# Designing a minibinder against a TerB family protein

A phenylalanine lies among the nonpolar side chains of a helical surface on our target, a tellurite resistance TerB family protein from Bacteroidota. The binder is a helical miniprotein of 65 residues. All structures and outcomes here are model predictions, and none has been checked by experiment.

Target sequence: MGIFDKFFKNASSESKFVYTPKSEQEAWVAILYACAGAEGNVSDVEIEKISSVVVLKTLFNPYKTQLVPTLFKPVIDAFKQVGSKALIDSSAPLIADENKATLFCLVFDLLLADGTLGEGEKEIAEYLIEKLNLDSGIAEKIIEVLLIKNKYAVVIRG

Starting binder: DDDDDDDEELAKIEAITMIIVALNDTEGNFDRVDALLDDLSRRYSPSVVEVARRFADRYRRRFER

In silico complex, binder last:
């Protein structure tokens, strides 16, 4: 027991933030944002792509007039508190089985968007596959097709 | 620092979302998009407006074809 424990006891209590998405739509945004932010700040290109998914897919039609306060703000606030893996942990169970492959496809396409696939992005994609319980054969086909699509546009690091 | 970056990030999402909605509702009505960009320039930082403007310009080229 160190001399600083009484000072950090309150800080530790304040860091126990629990995030629980309120809808599948919020869980989609949380997973997309968590994966984009896995290696640091979310880039402008990644913000654009996430926003496009949310605005253009009919899944989000119930939230059209309040997308930012209802979906994005709680996700971004939670990301600051708990980070990428915790967002995925709390969000993956809310994703309908029939949507899992679509969401992974969107995530992996997003991770390729800035032209570089780094170690952190590979790790978070693998983590997502596991937490979604996505069929590995389907996941491999998605990865293969998107790497084919992005030949000469993406540098693999690591 | 990082908190300030997150606040600006949310503003970029807000601005981009408004542009996408306007583009999706329009059938080439870029006067409405241009008016929105002018409004954003009065309310948001230059970095936020630049992201929104760059996005709108890319989208406009796809609609004019």

The binder's first helix lies across the site, with Leu10 and Ile13 against that phenylalanine, target Phe72. Lys12, along with Arg54 and Arg58 of the third helix, meets an acidic patch formed by target Asp44 and Glu48.

Each variant is made from, and compared with, the template, meaning the best design so far. Residues belong to the binder unless marked as the target's.

## Variant 1

Problem: What happens on mutating glutamate 14 to alanine and arginine 58 to serine?

Solution: Predicted binding is essentially unchanged, and the template stays. Ala14 only grazes target Val68, and the salt bridge from position 58 to target Glu48 disappears, suggesting that neither original contact is critical.

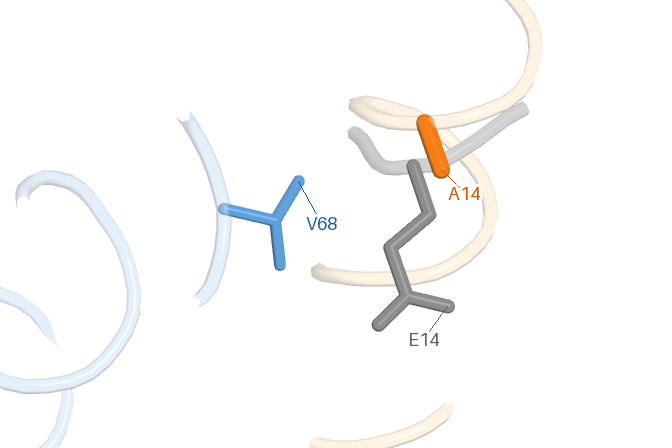
Glutamate 14 to alanine beside target Val68, with the old side chain gray, the new one orange and the target blue. Only one of the repeated predictions is pictured each time, with dashes for its possible hydrogen bonds; the description keeps to bonds found in a majority of the models.

## Variant 2

Problem: How does isoleucine 13 to phenylalanine fare?

Solution: The modelled interface improves, and this becomes the template. Phe13 keeps isoleucine's contacts with target Ile47 and Phe72 and also reaches target Tyr33, Ile50 and Ile76. The ring probably fills a hydrophobic pocket that isoleucine leaves partly empty.

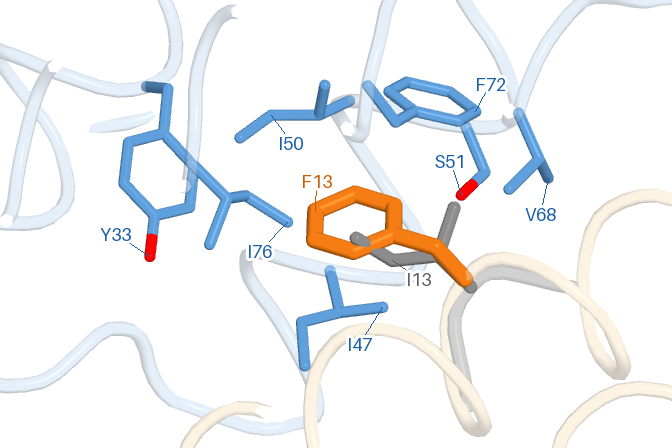
Isoleucine 13 to phenylalanine among target Tyr33, Ile47, Ile50, Phe72 and Ile76.

## Variant 3

Problem: What follows from leucine 10 to tryptophan with phenylalanine 13 to valine?

Solution: This is a far poorer predicted binder. Val13 retains only target Phe72 from the pocket. Trp10 hydrogen-bonds to the backbone of target Pro69 but gives up target Val68 and Phe72. Lost packing at either position could be responsible.

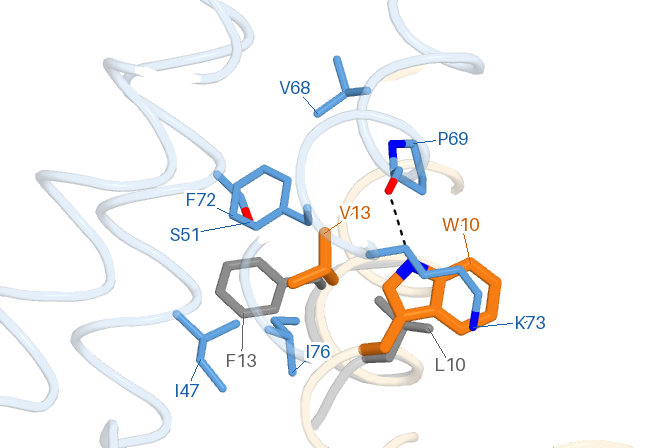
Phenylalanine 13 to valine and leucine 10 to tryptophan, near target Pro69, Phe72 and Lys73.

## Variant 4

Problem: What about phenylalanine 13 to alanine with phenylalanine 55 to leucine?

Solution: The modelled interaction gets much weaker. Leu55 still rests against target Glu48, whereas Ala13 loses every pocket contact except target Phe72. The vacated pocket is the likelier cause, though the mutations are not separated.

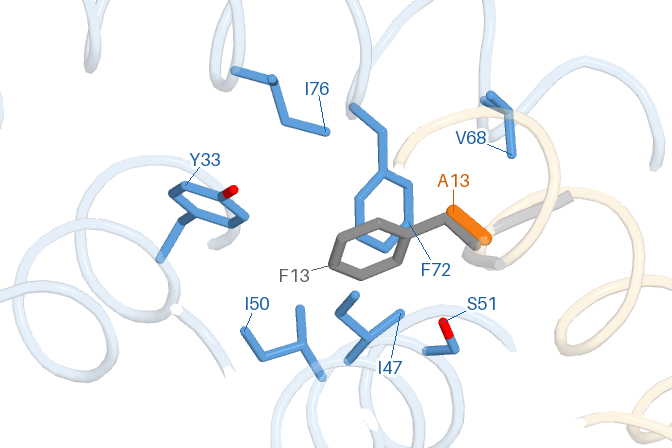
Phenylalanine 13 to alanine among target Tyr33, Ile47, Ile50, Phe72 and Ile76.

## Variant 5

Problem: How do glutamate 9 to aspartate, glutamate 14 to leucine and isoleucine 20 to glutamate act together?

Solution: They are predicted to impair binding. Positions 9 and 14 keep their partners, but Glu20 holds only target Val55, losing target Ser51, Ser52 and Leu56. Neighboring residues lose packing too, so a carboxylate may be ill suited to this uncharged patch.

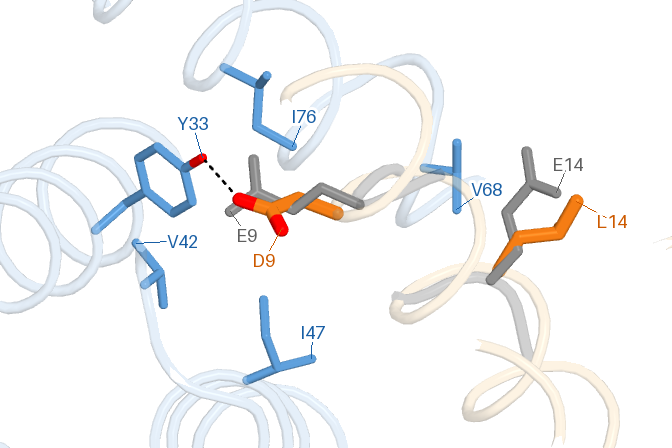
Glutamate 9 to aspartate and glutamate 14 to leucine, near target Tyr33, Ile47 and Val68.

## Variant 6

Problem: What results from lysine 12 to alanine with phenylalanine 13 to isoleucine?

Solution: The variant is far inferior by the score. It cannot be placed reliably on the target, so its contacts are unknown. Removing both the pocket-filling ring and the charge paired with target Asp44 plausibly explains this.

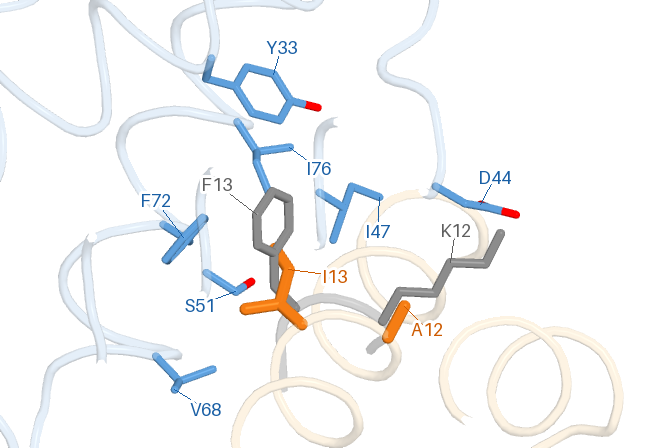
Phenylalanine 13 to isoleucine and lysine 12 to alanine, with target Asp44, Ile47 and Phe72.

## Variant 7

Problem: What does asparagine 24 to leucine do alone?

Solution: The modelled interface deteriorates. Leucine touches target Leu56 just as asparagine does, but Ile20 loses its own contact there. Perhaps the new side chain competes with its neighbor on the helix.

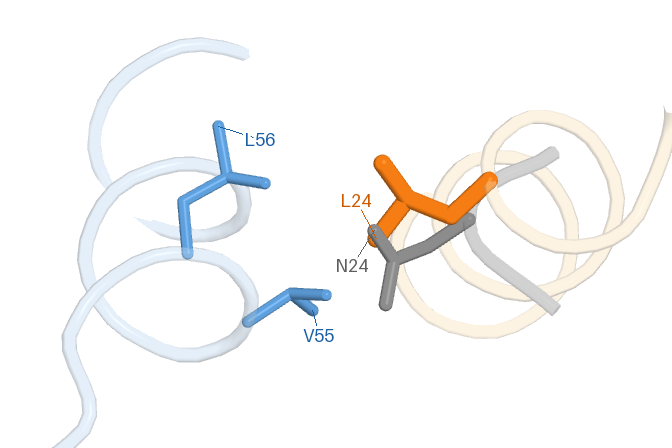
Asparagine 24 to leucine beside target Val55 and Leu56.

## Variant 8

Problem: What if lysine 12 to asparagine and isoleucine 16 to leucine accompany asparagine 24 to leucine?

Solution: The modelled interaction weakens sharply. Leu16 extends its packing to target Ile47 and Ser51, but neutral Asn12 cannot keep the salt bridge to target Asp44. That loss may add to the cost already seen for Leu24.

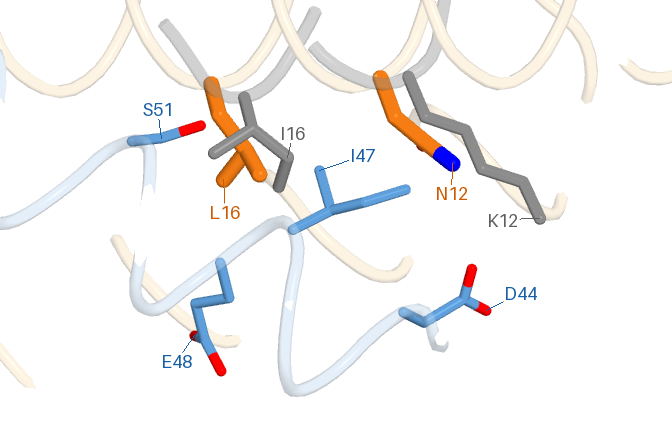
Isoleucine 16 to leucine and lysine 12 to asparagine, near target Asp44, Ile47, Glu48 and Ser51.

## Variant 9

Problem: How does lysine 12 to histidine fare with isoleucine 16 to tyrosine?

Solution: The pair is predicted to impair binding severely, and no dependable bound arrangement emerges. Mostly neutral histidine is probably a poor partner for target Asp44, and tyrosine may be too bulky where Ile16 meets target Glu48.

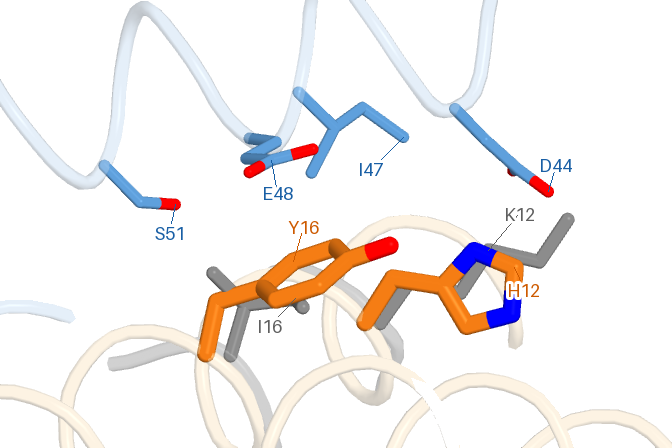
Isoleucine 16 to tyrosine and lysine 12 to histidine, with target Asp44, Ile47 and Glu48.

## Variant 10

Problem: What comes of lysine 12 to methionine with phenylalanine 55 to arginine?

Solution: The result is a poorer predicted binder. Arg55 gains a salt bridge to target Glu48 and a hydrogen bond to target Ser52. Met12 still lies against target Ile47 but lacks the charge to pair with target Asp44, which also loses contact with Val51. The gains apparently do not compensate.

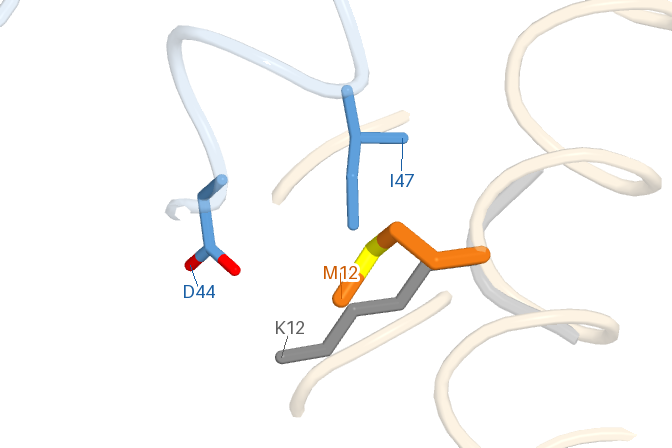
Lysine 12 to methionine beside target Asp44 and Ile47.

## Variant 11

Problem: What is the effect of aspartate 6 to alanine with valine 21 to isoleucine?

Solution: The modelled interaction gets stronger, and both mutations are kept. Ala6 gives up the salt bridge to target Lys80, but Asp3 takes it over. Ile21 stays against target Val55, where its extra carbon may fit more snugly. Either change could supply the gain.

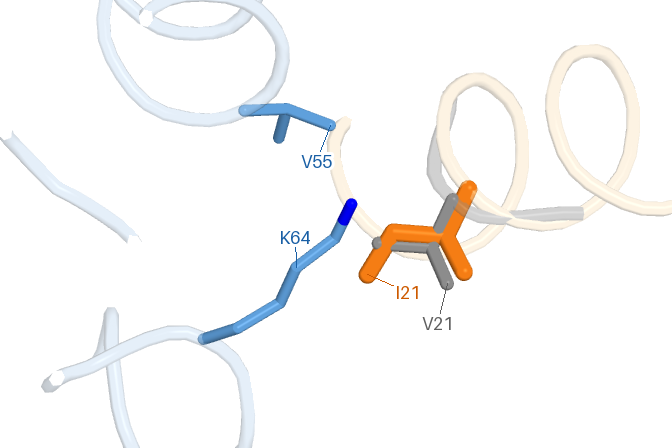
Valine 21 to isoleucine near target Val55 and Lys64.

## Variant 12

Problem: What about glutamate 9 to isoleucine with leucine 23 to isoleucine?

Solution: The pair is predicted to improve binding and joins the template. Ile9 forfeits a hydrogen bond to target Tyr33 but packs against both that ring and target Ile47, while Thr17 now reaches target Leu67. Position 23 remains off the interface, so nonpolar packing at 9 is the likelier, though unproven, cause.

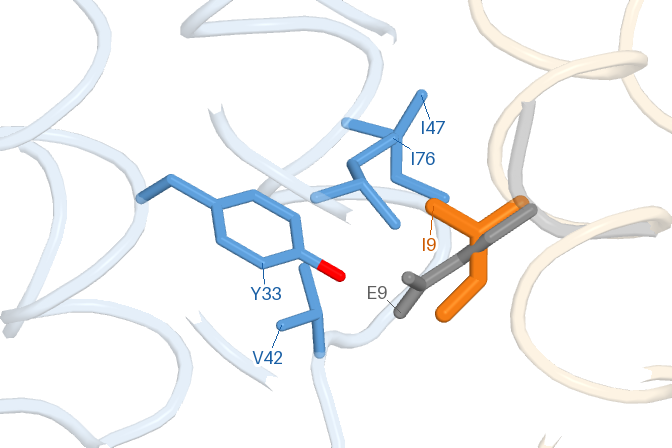
Glutamate 9 to isoleucine among target Tyr33, Val42, Ile47 and Ile76.

## Variant 13

Problem: How do threonine 17 to serine, tyrosine 44 to phenylalanine and valine 51 to serine fare?

Solution: The variant is superior by the score, and all three carry forward. Binder Ser51 hydrogen-bonds to target Asp44, plausibly suiting the carboxylate better than valine's nonpolar contact. Ser17 only brushes the surface that threonine packs against, and Phe44, in a loop, makes no lasting target contact. Their separate contributions are unknown.

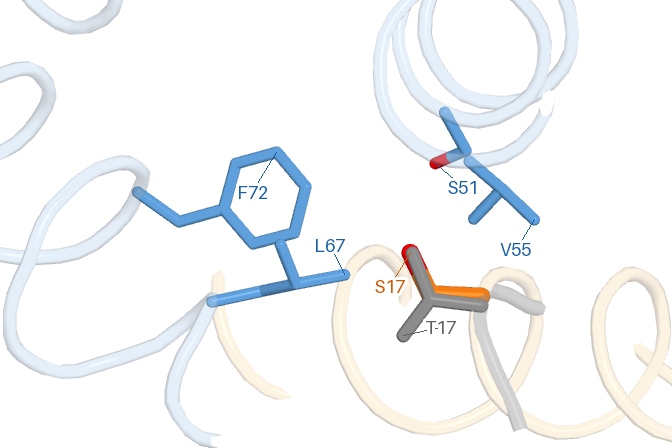
Threonine 17 to serine among target Ser51, Val55, Leu67 and Phe72.

## Variant 14

Problem: What follows from aspartate 7 to glutamate and aspartate 38 to glutamate?

Solution: The modelled interaction holds about level, so neither is adopted. Both mutations preserve charge. Glu7 just reaches target Lys73, and position 38, on the second helix, stays off the interface.

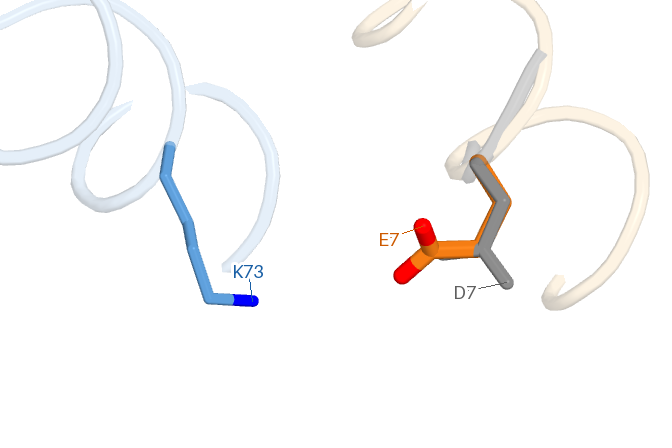
Aspartate 7 to glutamate near target Lys73.

## Variant 15

Problem: What results from isoleucine 9 to phenylalanine, serine 17 to histidine and arginine 58 to asparagine?

Solution: The modelled interface deteriorates greatly. Phe9 shifts from target Tyr33 to target Val42 and Ile47, Asn58 drops the salt bridge to target Glu48, and Glu14 leaves target Val68. His17 adds packing and a hydrogen bond to target Ser51, but the new rings may disturb how the helix sits.

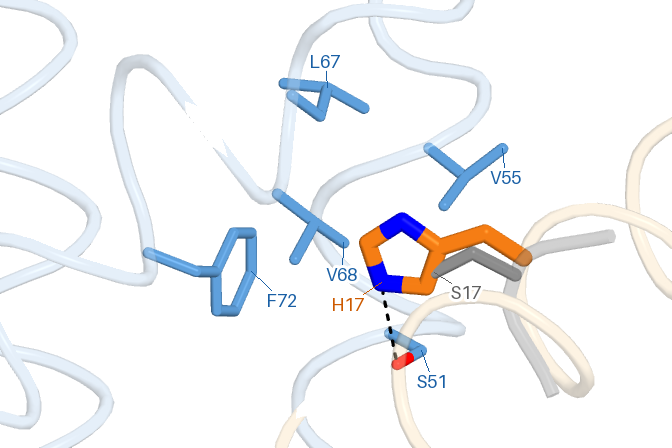
Serine 17 to histidine among target Ser51, Val55, Leu67 and Phe72.

## Variant 16

Problem: What do aspartate 7 to glutamate, alanine 22 to glutamate and tyrosine 59 to valine do together?

Solution: They give a better predicted binder, which becomes the template. None of these positions steadily touches the target before or after, so the contacts do not explain the gain.

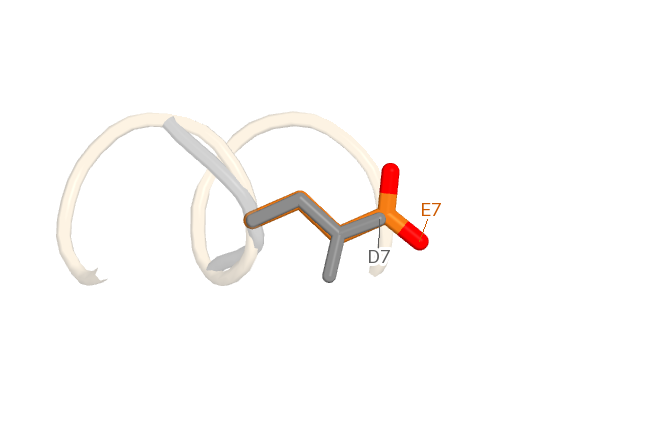
Aspartate 7 to glutamate, with no target residue close enough to show.

## Variant 17

Problem: How does alanine 15 to valine fare with asparagine 24 to glutamine?

Solution: Predicted binding is about the same, and the template stays. The longer Gln24 exchanges packing on target Leu56 for a hydrogen bond to target Lys64, possibly an even trade. Position 15 remains outside the interface.

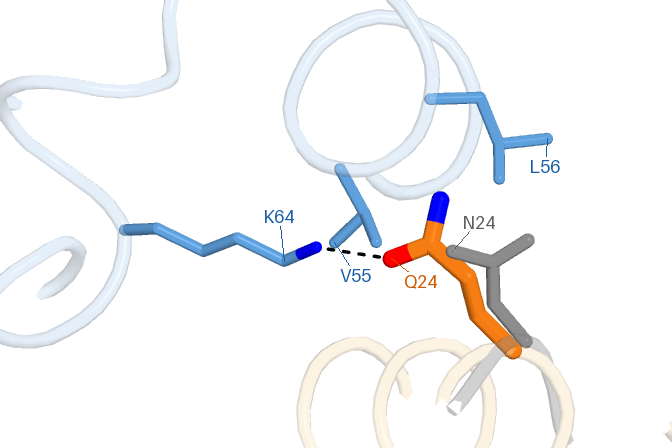
Asparagine 24 to glutamine near target Val55, Leu56 and Lys64.

## What this target wants

The best design is variant 16, a far better predicted binder than the start, with a confidently modelled interface.

Final binder: DDDDDAEEILAKFEAISMIIIEINDTEGNFDRVDALLDDLSRRFSPSVVESARRFADRVRRRFER

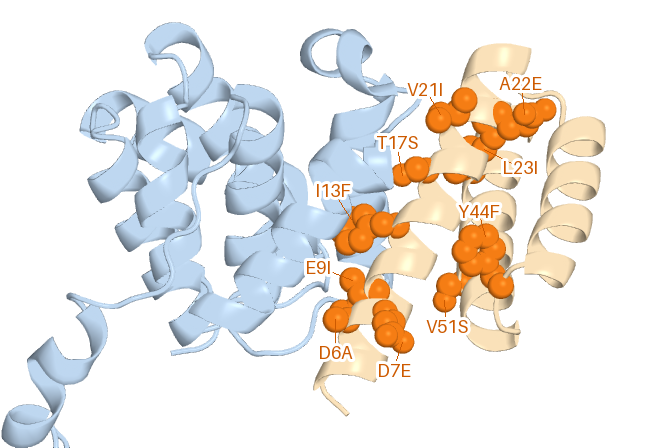
The final complex, with the target pale blue, the binder pale orange and side chains that differ from the start as orange spheres.

The predictions favor a nonpolar face on the first helix, centered on Phe13 in the pocket lined by target Tyr33, Ile47, Ile50, Phe72 and Ile76. Aliphatic side chains flank it, with Ile9 and Leu10 at the pocket's rim and Ile20 and Ile21 against target Val55. The best design also has isoleucine at 16, a small serine at 17 and an amide at 24.

Around this core, the models favor complementary polar groups. Lys12, Arg54 and binder Ser51 engage target Asp44, while an aspartate pairs with target Lys80. Phe55 and Arg58 meet target Glu48, although the arginine's salt bridge appears dispensable.

The predictions argue against leucine at 24 and against shrinking residue 13. They also disfavor losing the positive charge at 12, placing an acid at 20, or adding bulky rings at 9, 10, 16 or 17, though these last warnings rest only on combined mutations.